# Designing a minibinder against an Aurantimicrobium muconolactone Delta-isomerase family protein

Target sequence: MSEFMVISTFKPGTDMSDVMKVVEEEKLKVKELQAAGRMGQIFLAVPQGKVFINLDAEDAVAAEAAVKELPMSAWWDLEVFTLSGKA

Starting binder: SEKKEILKKTIIILLIIAIEYNKDDDDVEVEMIVDEKSPEFLEKVNELFEKAKEFPNDKEKIFELVAEFVDNLDEDELLSIFSFEDNS

Structure prediction before any mutation:
Amino acid sequence: MSEFMVISTFKPGTDMSDVMKVVEEEKLKVKELQAAGRMGQIFLAVPQGKVFINLDAEDAVAAEAAVKELPMSAWWDLEVFTLSGKA
Amino acid sequence: SEKKEILKKTIIILLIIAIEYNKDDDDVEVEMIVDEKSPEFLEKVNELFEKAKEFPNDKEKIFELVAEFVDNLDEDELLSIFSFEDNS
């Protein structure tokens, strides 16, 4: 297992009413992934309009796949960064 | 401008997400990051969160509260919070 940070940015033109429909589902999925130890701290970087998601995964592909389990990821552009070795 | 409008919409969504995580004593690890140089803004956000707790299952009301909150932010507050504005 390695540590990753995924930075999520909402795509231009995202329909807020669609995002609102999945907020409760998103919370439940985050809770599930955090309880399983697959997802760590989430930071809502309000001034920057970004979501920072810490993950423990086998590799970067698995980290991205875990973020894509979140329903809001349908509206995100993702950047994946490896944190291993610098803790 | 278009960039300012996109950022406002994103901030509304992020605040709604933060409100959802703040509704209960749930043990989720989600932290909201705001600029420390504006403690009045943080106090206003906390007041918004307390008001939103009065409507825990009314997503439309929560959206209205947050959208009004963001629309009522002073232009100077918006600039200081949003670290950057495109001047073009």

All structures and outcomes here come from computation, and no affinity has been measured.

## 1. Binder position 33

I33->L leaves predicted binding about unchanged. In the binder's strand, leucine still rests against target F43 and keeps the backbone hydrogen bond to L44, though the one to V46 is lost. The starting design remains the incumbent.

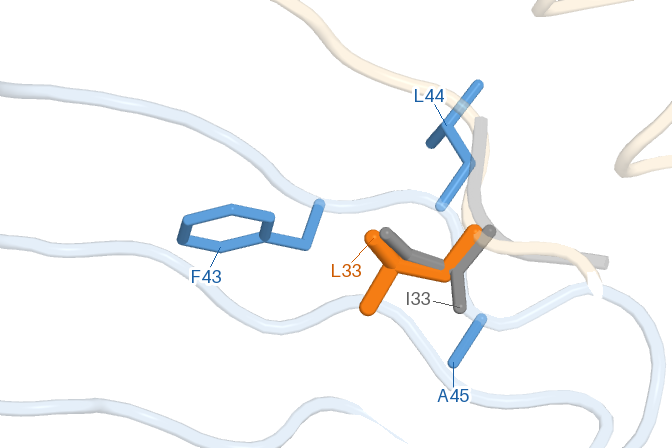
I33->L beside target F43, L44 and A45, with the old side chain gray, the new one orange and target residues blue. Each close-up shows one of several predicted models, with close polar atoms joined by dashes; the description keeps to bonds found in a majority of the models.

## 2. Binder position 6

I6->F makes no appreciable difference to the prediction. Isoleucine in the binder's first helix only grazes target P12, whereas phenylalanine lies against both F10 and P12. The added contact brings no evident benefit, so I6 stays.

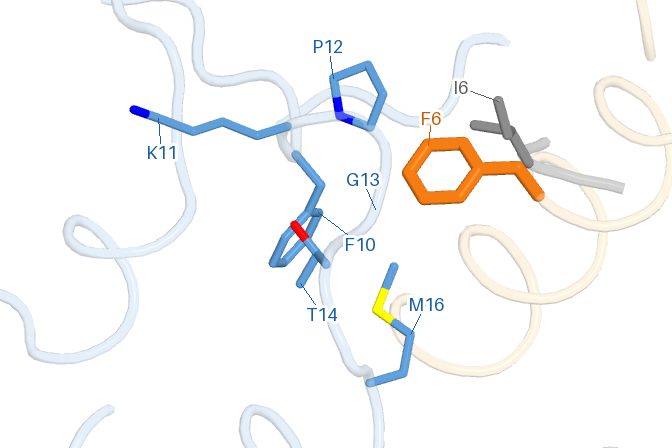
I6->F with target F10, K11, P12, G13, T14 and M16.

## 3. Binder positions 9, 13 and 26

K9->N/I13->L/D26->K gives a predicted gain and becomes the incumbent. In the first helix, N9 retains contact with target M16, and L13 adds V19 to its hydrophobic partners F10 and M16. Binder loop position 26 gives up its salt bridge to target K31, but neighboring D27 forms one instead. Better nonpolar packing may help, although no substitution is tested alone.

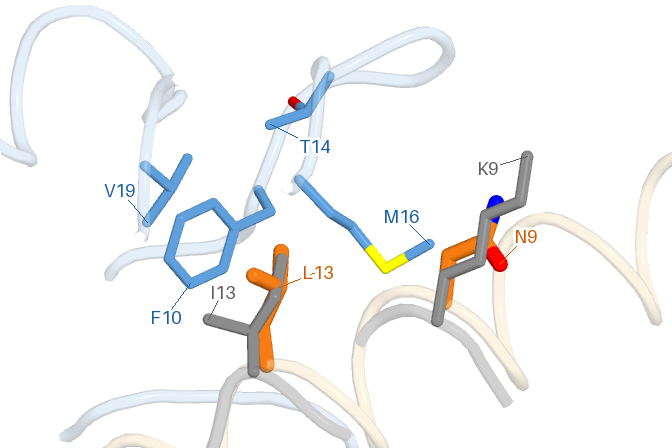
I13->L and K9->N with target F10, T14, M16 and V19.

## 4. Binder positions 14, 25 and 81

L14->R/D25->E/I81->V produces a large predicted loss. Position 14, in the first helix, moves from target V46 and G49 to L44 and V46, while positions 25 and 81 lose their faint contacts. The pose shifts, and binder L13 leaves target M16 and V19. A charged arginine on a nonpolar surface is a plausible cause.

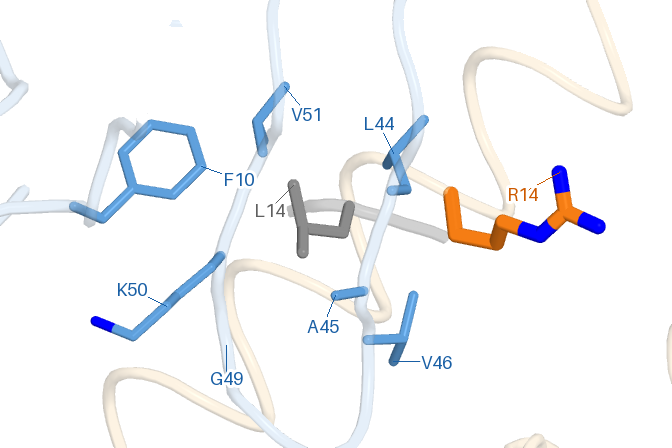
L14->R with target F10, L44, A45, V46, G49, K50 and V51.

## 5. Binder positions 27, 29 and 33

D27->Y/E29->L/I33->F also brings a large predicted loss. The mutant cannot be placed reliably on the target, so its contacts are unknown. It removes the charge that paired with target K31, makes the residue beside Q41 nonpolar, and adds bulk next to F43. Any of these could matter.

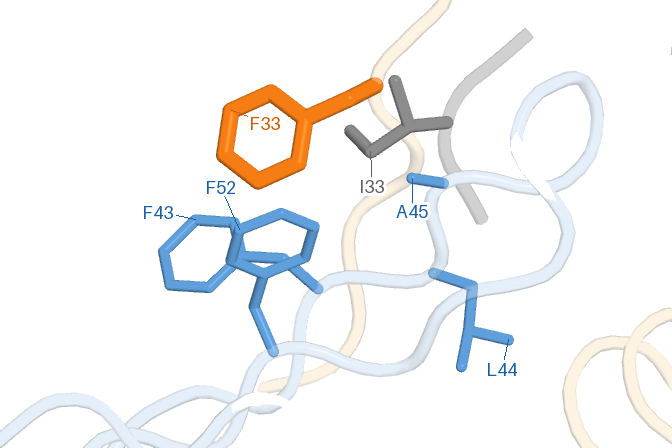
I33->F with target F43, L44, A45 and F52.

## 6. Binder position 63

F63->M yields a large predicted gain and is carried forward. In the incumbent's third helix, phenylalanine contacts target M16, while methionine reaches M16, S17 and M20. Its flexible chain probably follows this target helix better than a rigid ring can. Binder N9 also trades its M16 contact for a hydrogen bond to the target's T14 backbone.

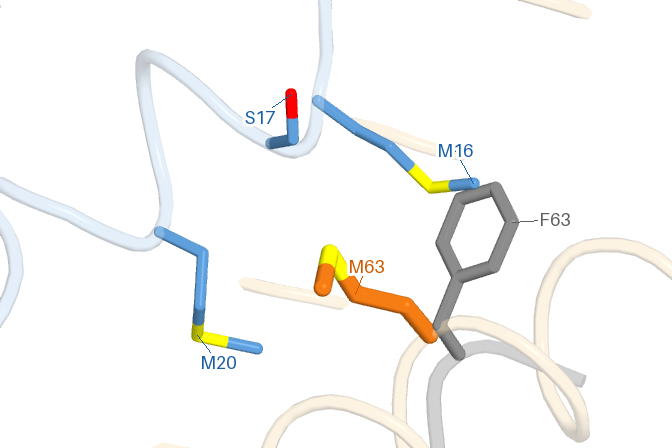
F63->M with target M16, S17 and M20.

## 7. Binder positions 12, 28 and 81

I12->K/V28->P/I81->L results in a predicted loss. Lysine in the first helix only brushes target M16, where isoleucine sat firmly, and proline in the loop lets go of target V30 and K31. Binder E29 loses hydrogen bonds to target Q34 and Q41. L81 fits closer to target P47, apparently without making up for the weaker packing elsewhere.

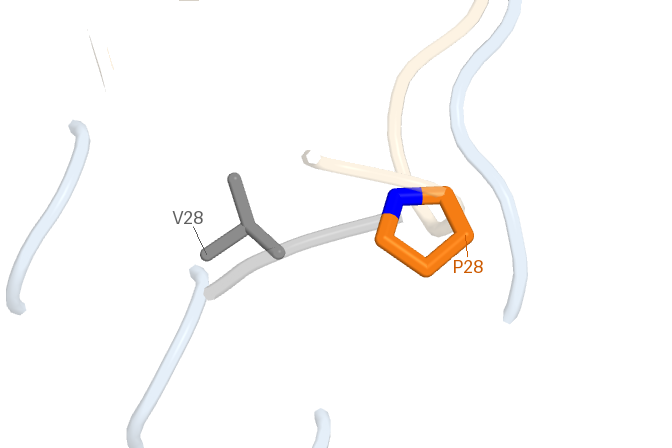
V28->P, with the old binder overlaid on the new pose and no target residue near enough to draw.

## 8. Binder positions 13, 14 and 29

For L13->F/L14->N/E29->D, the predicted loss is large. F13 no longer reaches target V19. N14 stays against target V46 and G49 and adds hydrogen bonds to the A45 and K50 backbone, while D29 largely preserves the loop's contacts. The new bonds may not repay the cost of burying a polar amide where leucine was.

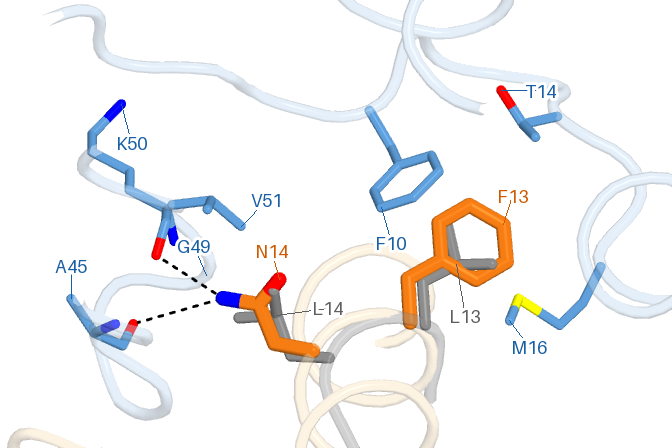
L14->N and L13->F with target F10, T14, M16, A45, G49, K50 and V51.

## 9. Binder position 33

I33->L, now made on the incumbent containing M63, is again neutral in the prediction. Leucine keeps the contact with target F43 and the backbone bonds to L44 and V46. Either aliphatic side chain seems to serve, and I33 is retained.

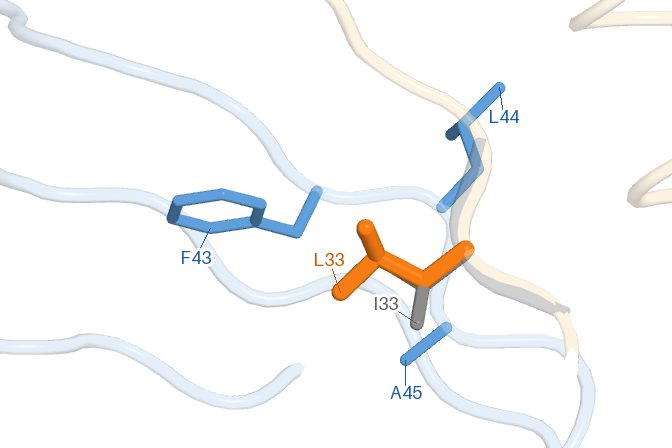
I33->L with target F43, L44 and A45.

## 10. Binder positions 21, 28 and 31

Y21->F/V28->P/E31->K delivers a predicted gain and replaces the incumbent. F21, in the first helix, touches target E26 as well as K27. P28 lies against target K27, V30 and K31. The binder's new K31 maintains strand pairing with target I42 and L44 and adds contact with F43.

The loop rearranges too, with binder D27 taking over from D24 in the salt bridge to target K27. Proline made no lasting contact in mutant 7, so its fit seems to depend on the accompanying substitutions.

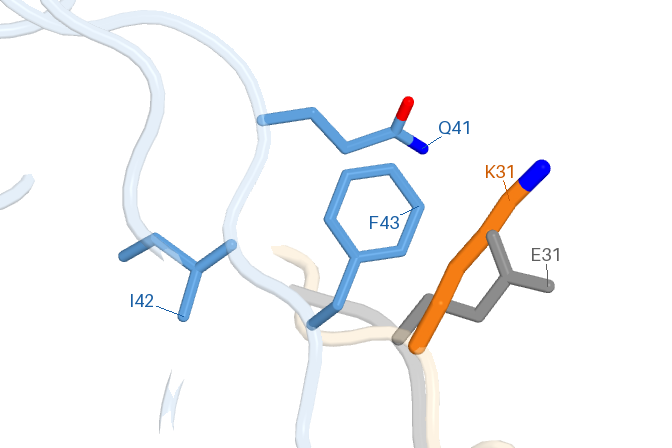
E31->K with target Q41, I42 and F43.

## 11. Binder positions 30, 32 and 67

A predicted loss follows from V30->I/M32->V/A67->I. I30 keeps valine's contacts with target I42 and L44, but the shorter V32 in the binder's strand scarcely reaches L44 and V46. In the third helix, I67 presses on target M16, while binder I62 and M63 lose target M20 and S17, respectively. Both a gap at 32 and crowding at 67 are possible explanations.

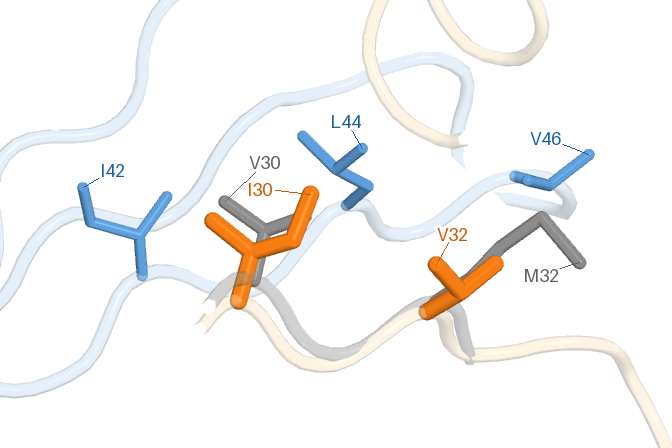
V30->I and M32->V with target I42, L44 and V46.

## 12. Binder position 30

V30->I alone has essentially no predicted effect, and V30 stays. Both side chains meet target I42 and L44. This suggests that the previous loss involves M32->V, A67->I or both.

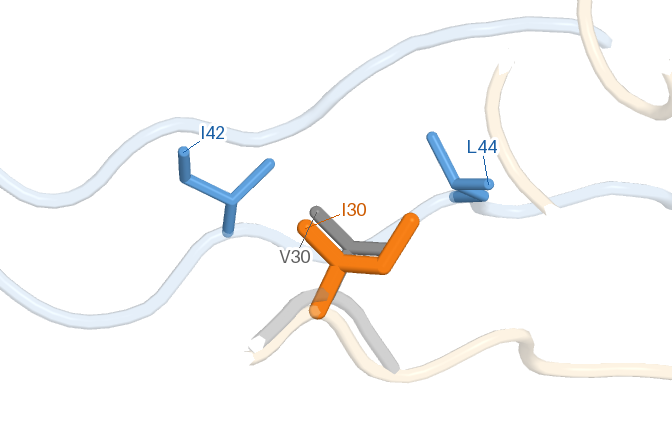
V30->I with target I42 and L44.

## 13. Binder position 82

F82->S leads to a predicted loss. Phenylalanine in the binder's tail only skims target V46, P47 and G49, and serine skims just P47. However, binder S83 loses its backbone bond to target P47, and M32 loses contact with target L44. The ring may therefore help position its neighbors.

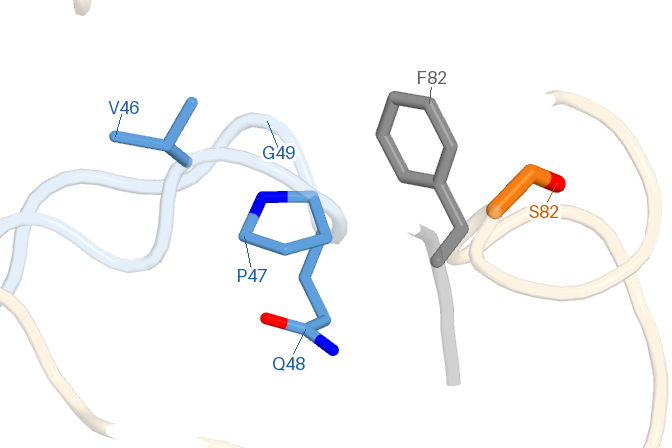
F82->S with target V46, P47, Q48 and G49.

## 14. Binder position 31

K31->E, a reversion, leaves the prediction about level, so lysine stays. Glutamate preserves the backbone pairing with target I42 and L44 and the F43 contact, adding a hydrogen bond to Q41. Since either charge is tolerated, the gain in mutant 10 more likely comes from F21, P28 or both.

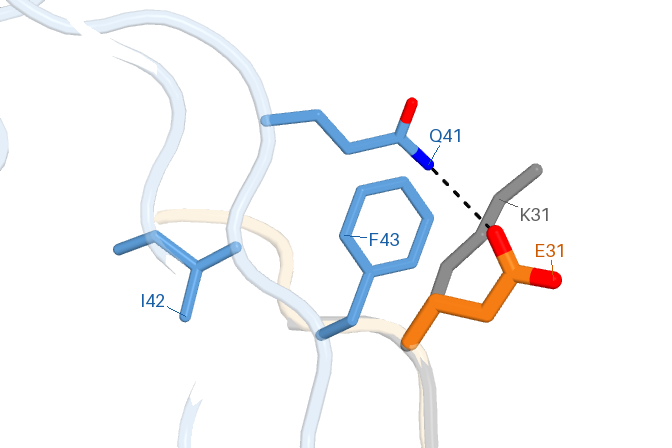
K31->E with target Q41, I42 and F43.

## 15. Binder position 14

L14->W causes a large predicted loss. Tryptophan leaves target V46 and spreads over F10, L44, G49, K50 and V51. Meanwhile, binder I17 and M32 lose target L44, and I62 loses M20. The bulky ring probably makes its contacts by displacing others.

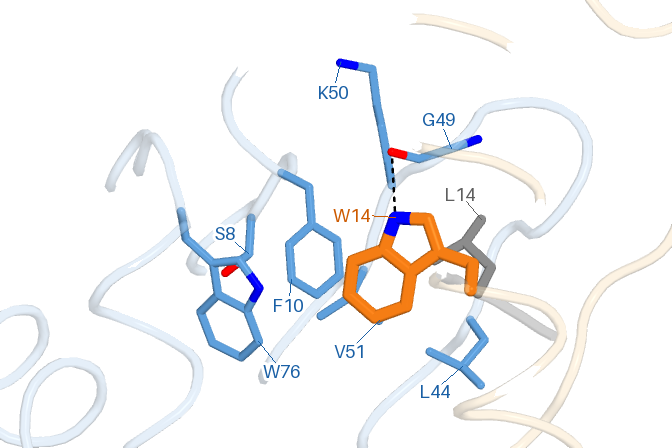
L14->W with target S8, F10, L44, G49, K50, V51 and W76.

## 16. Binder positions 10, 14 and 33

T10->Q/L14->M/I33->L shows a large predicted loss. Q10 exchanges contact with target G49 for a hydrogen bond to the F10 backbone. M14 keeps target V46 and G49 and extends to F10, K50 and V51, but binder M32 loses target L44 and S83 loses its backbone bond to P47. L33 keeps its contacts and was neutral earlier, which points toward position 10, 14 or both.

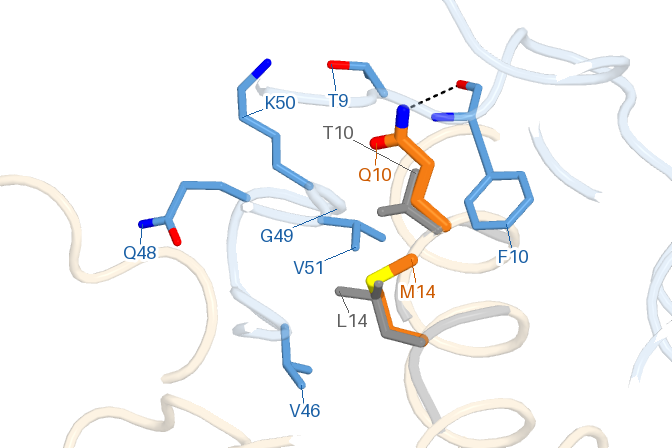
L14->M and T10->Q with target T9, F10, V46, Q48, G49, K50 and V51.

## What the predictions favor

The best design is mutant 10, carrying K9->N/I13->L/Y21->F/D26->K/V28->P/E31->K/F63->M. It has a confidently modelled interface and a large predicted gain over the start.

Final binder: SEKKEILKNTIILLLIIAIEFNKDDKDPEVKMIVDEKSPEFLEKVNELFEKAKEFPNDKEKIMELVAEFVDNLDEDELLSIFSFEDNS

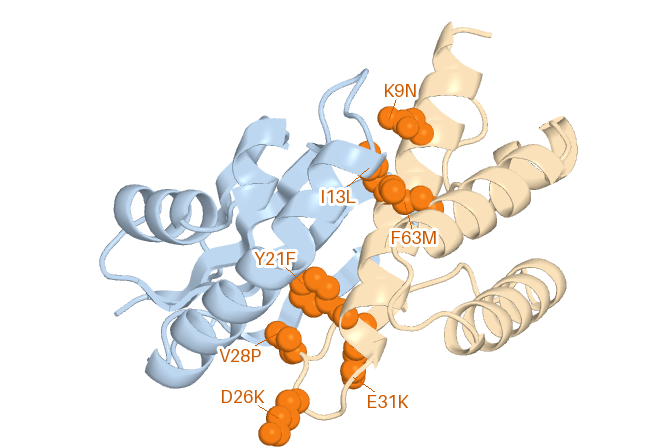
The final complex, with the target pale blue, the binder pale orange and side chains that differ from the start as orange spheres.

The predictions favor well-fitted hydrophobic side chains. Binder I12, L13, I16 and I17 cover the patch formed by target F10, M16, V19, M20 and L44, and flexible M63, the clearest single improvement, lies along target M16, S17 and M20. Leucine is favored at binder position 14, against target V46 and G49. Every mutant replacing it shows a large predicted loss, though only tryptophan is tested alone.

Binder residues 31 to 33 pair by their backbone with the target's strand. Valine or isoleucine suits position 30, either lysine or glutamate suits 31, and isoleucine or leucine suits 33, while the longer methionine appears preferable at 32. In the preceding stretch, the favored combination sets F21 and P28 against the target helix bearing K27, with acidic D27 pairing with that lysine.

The predictions argue against adding bulk at binder position 14 or replacing F82 with serine and, less certainly, against charged or polar residues at 12 and 14. Extra contacts at one position are no sign of a predicted gain when the surrounding interface loosens.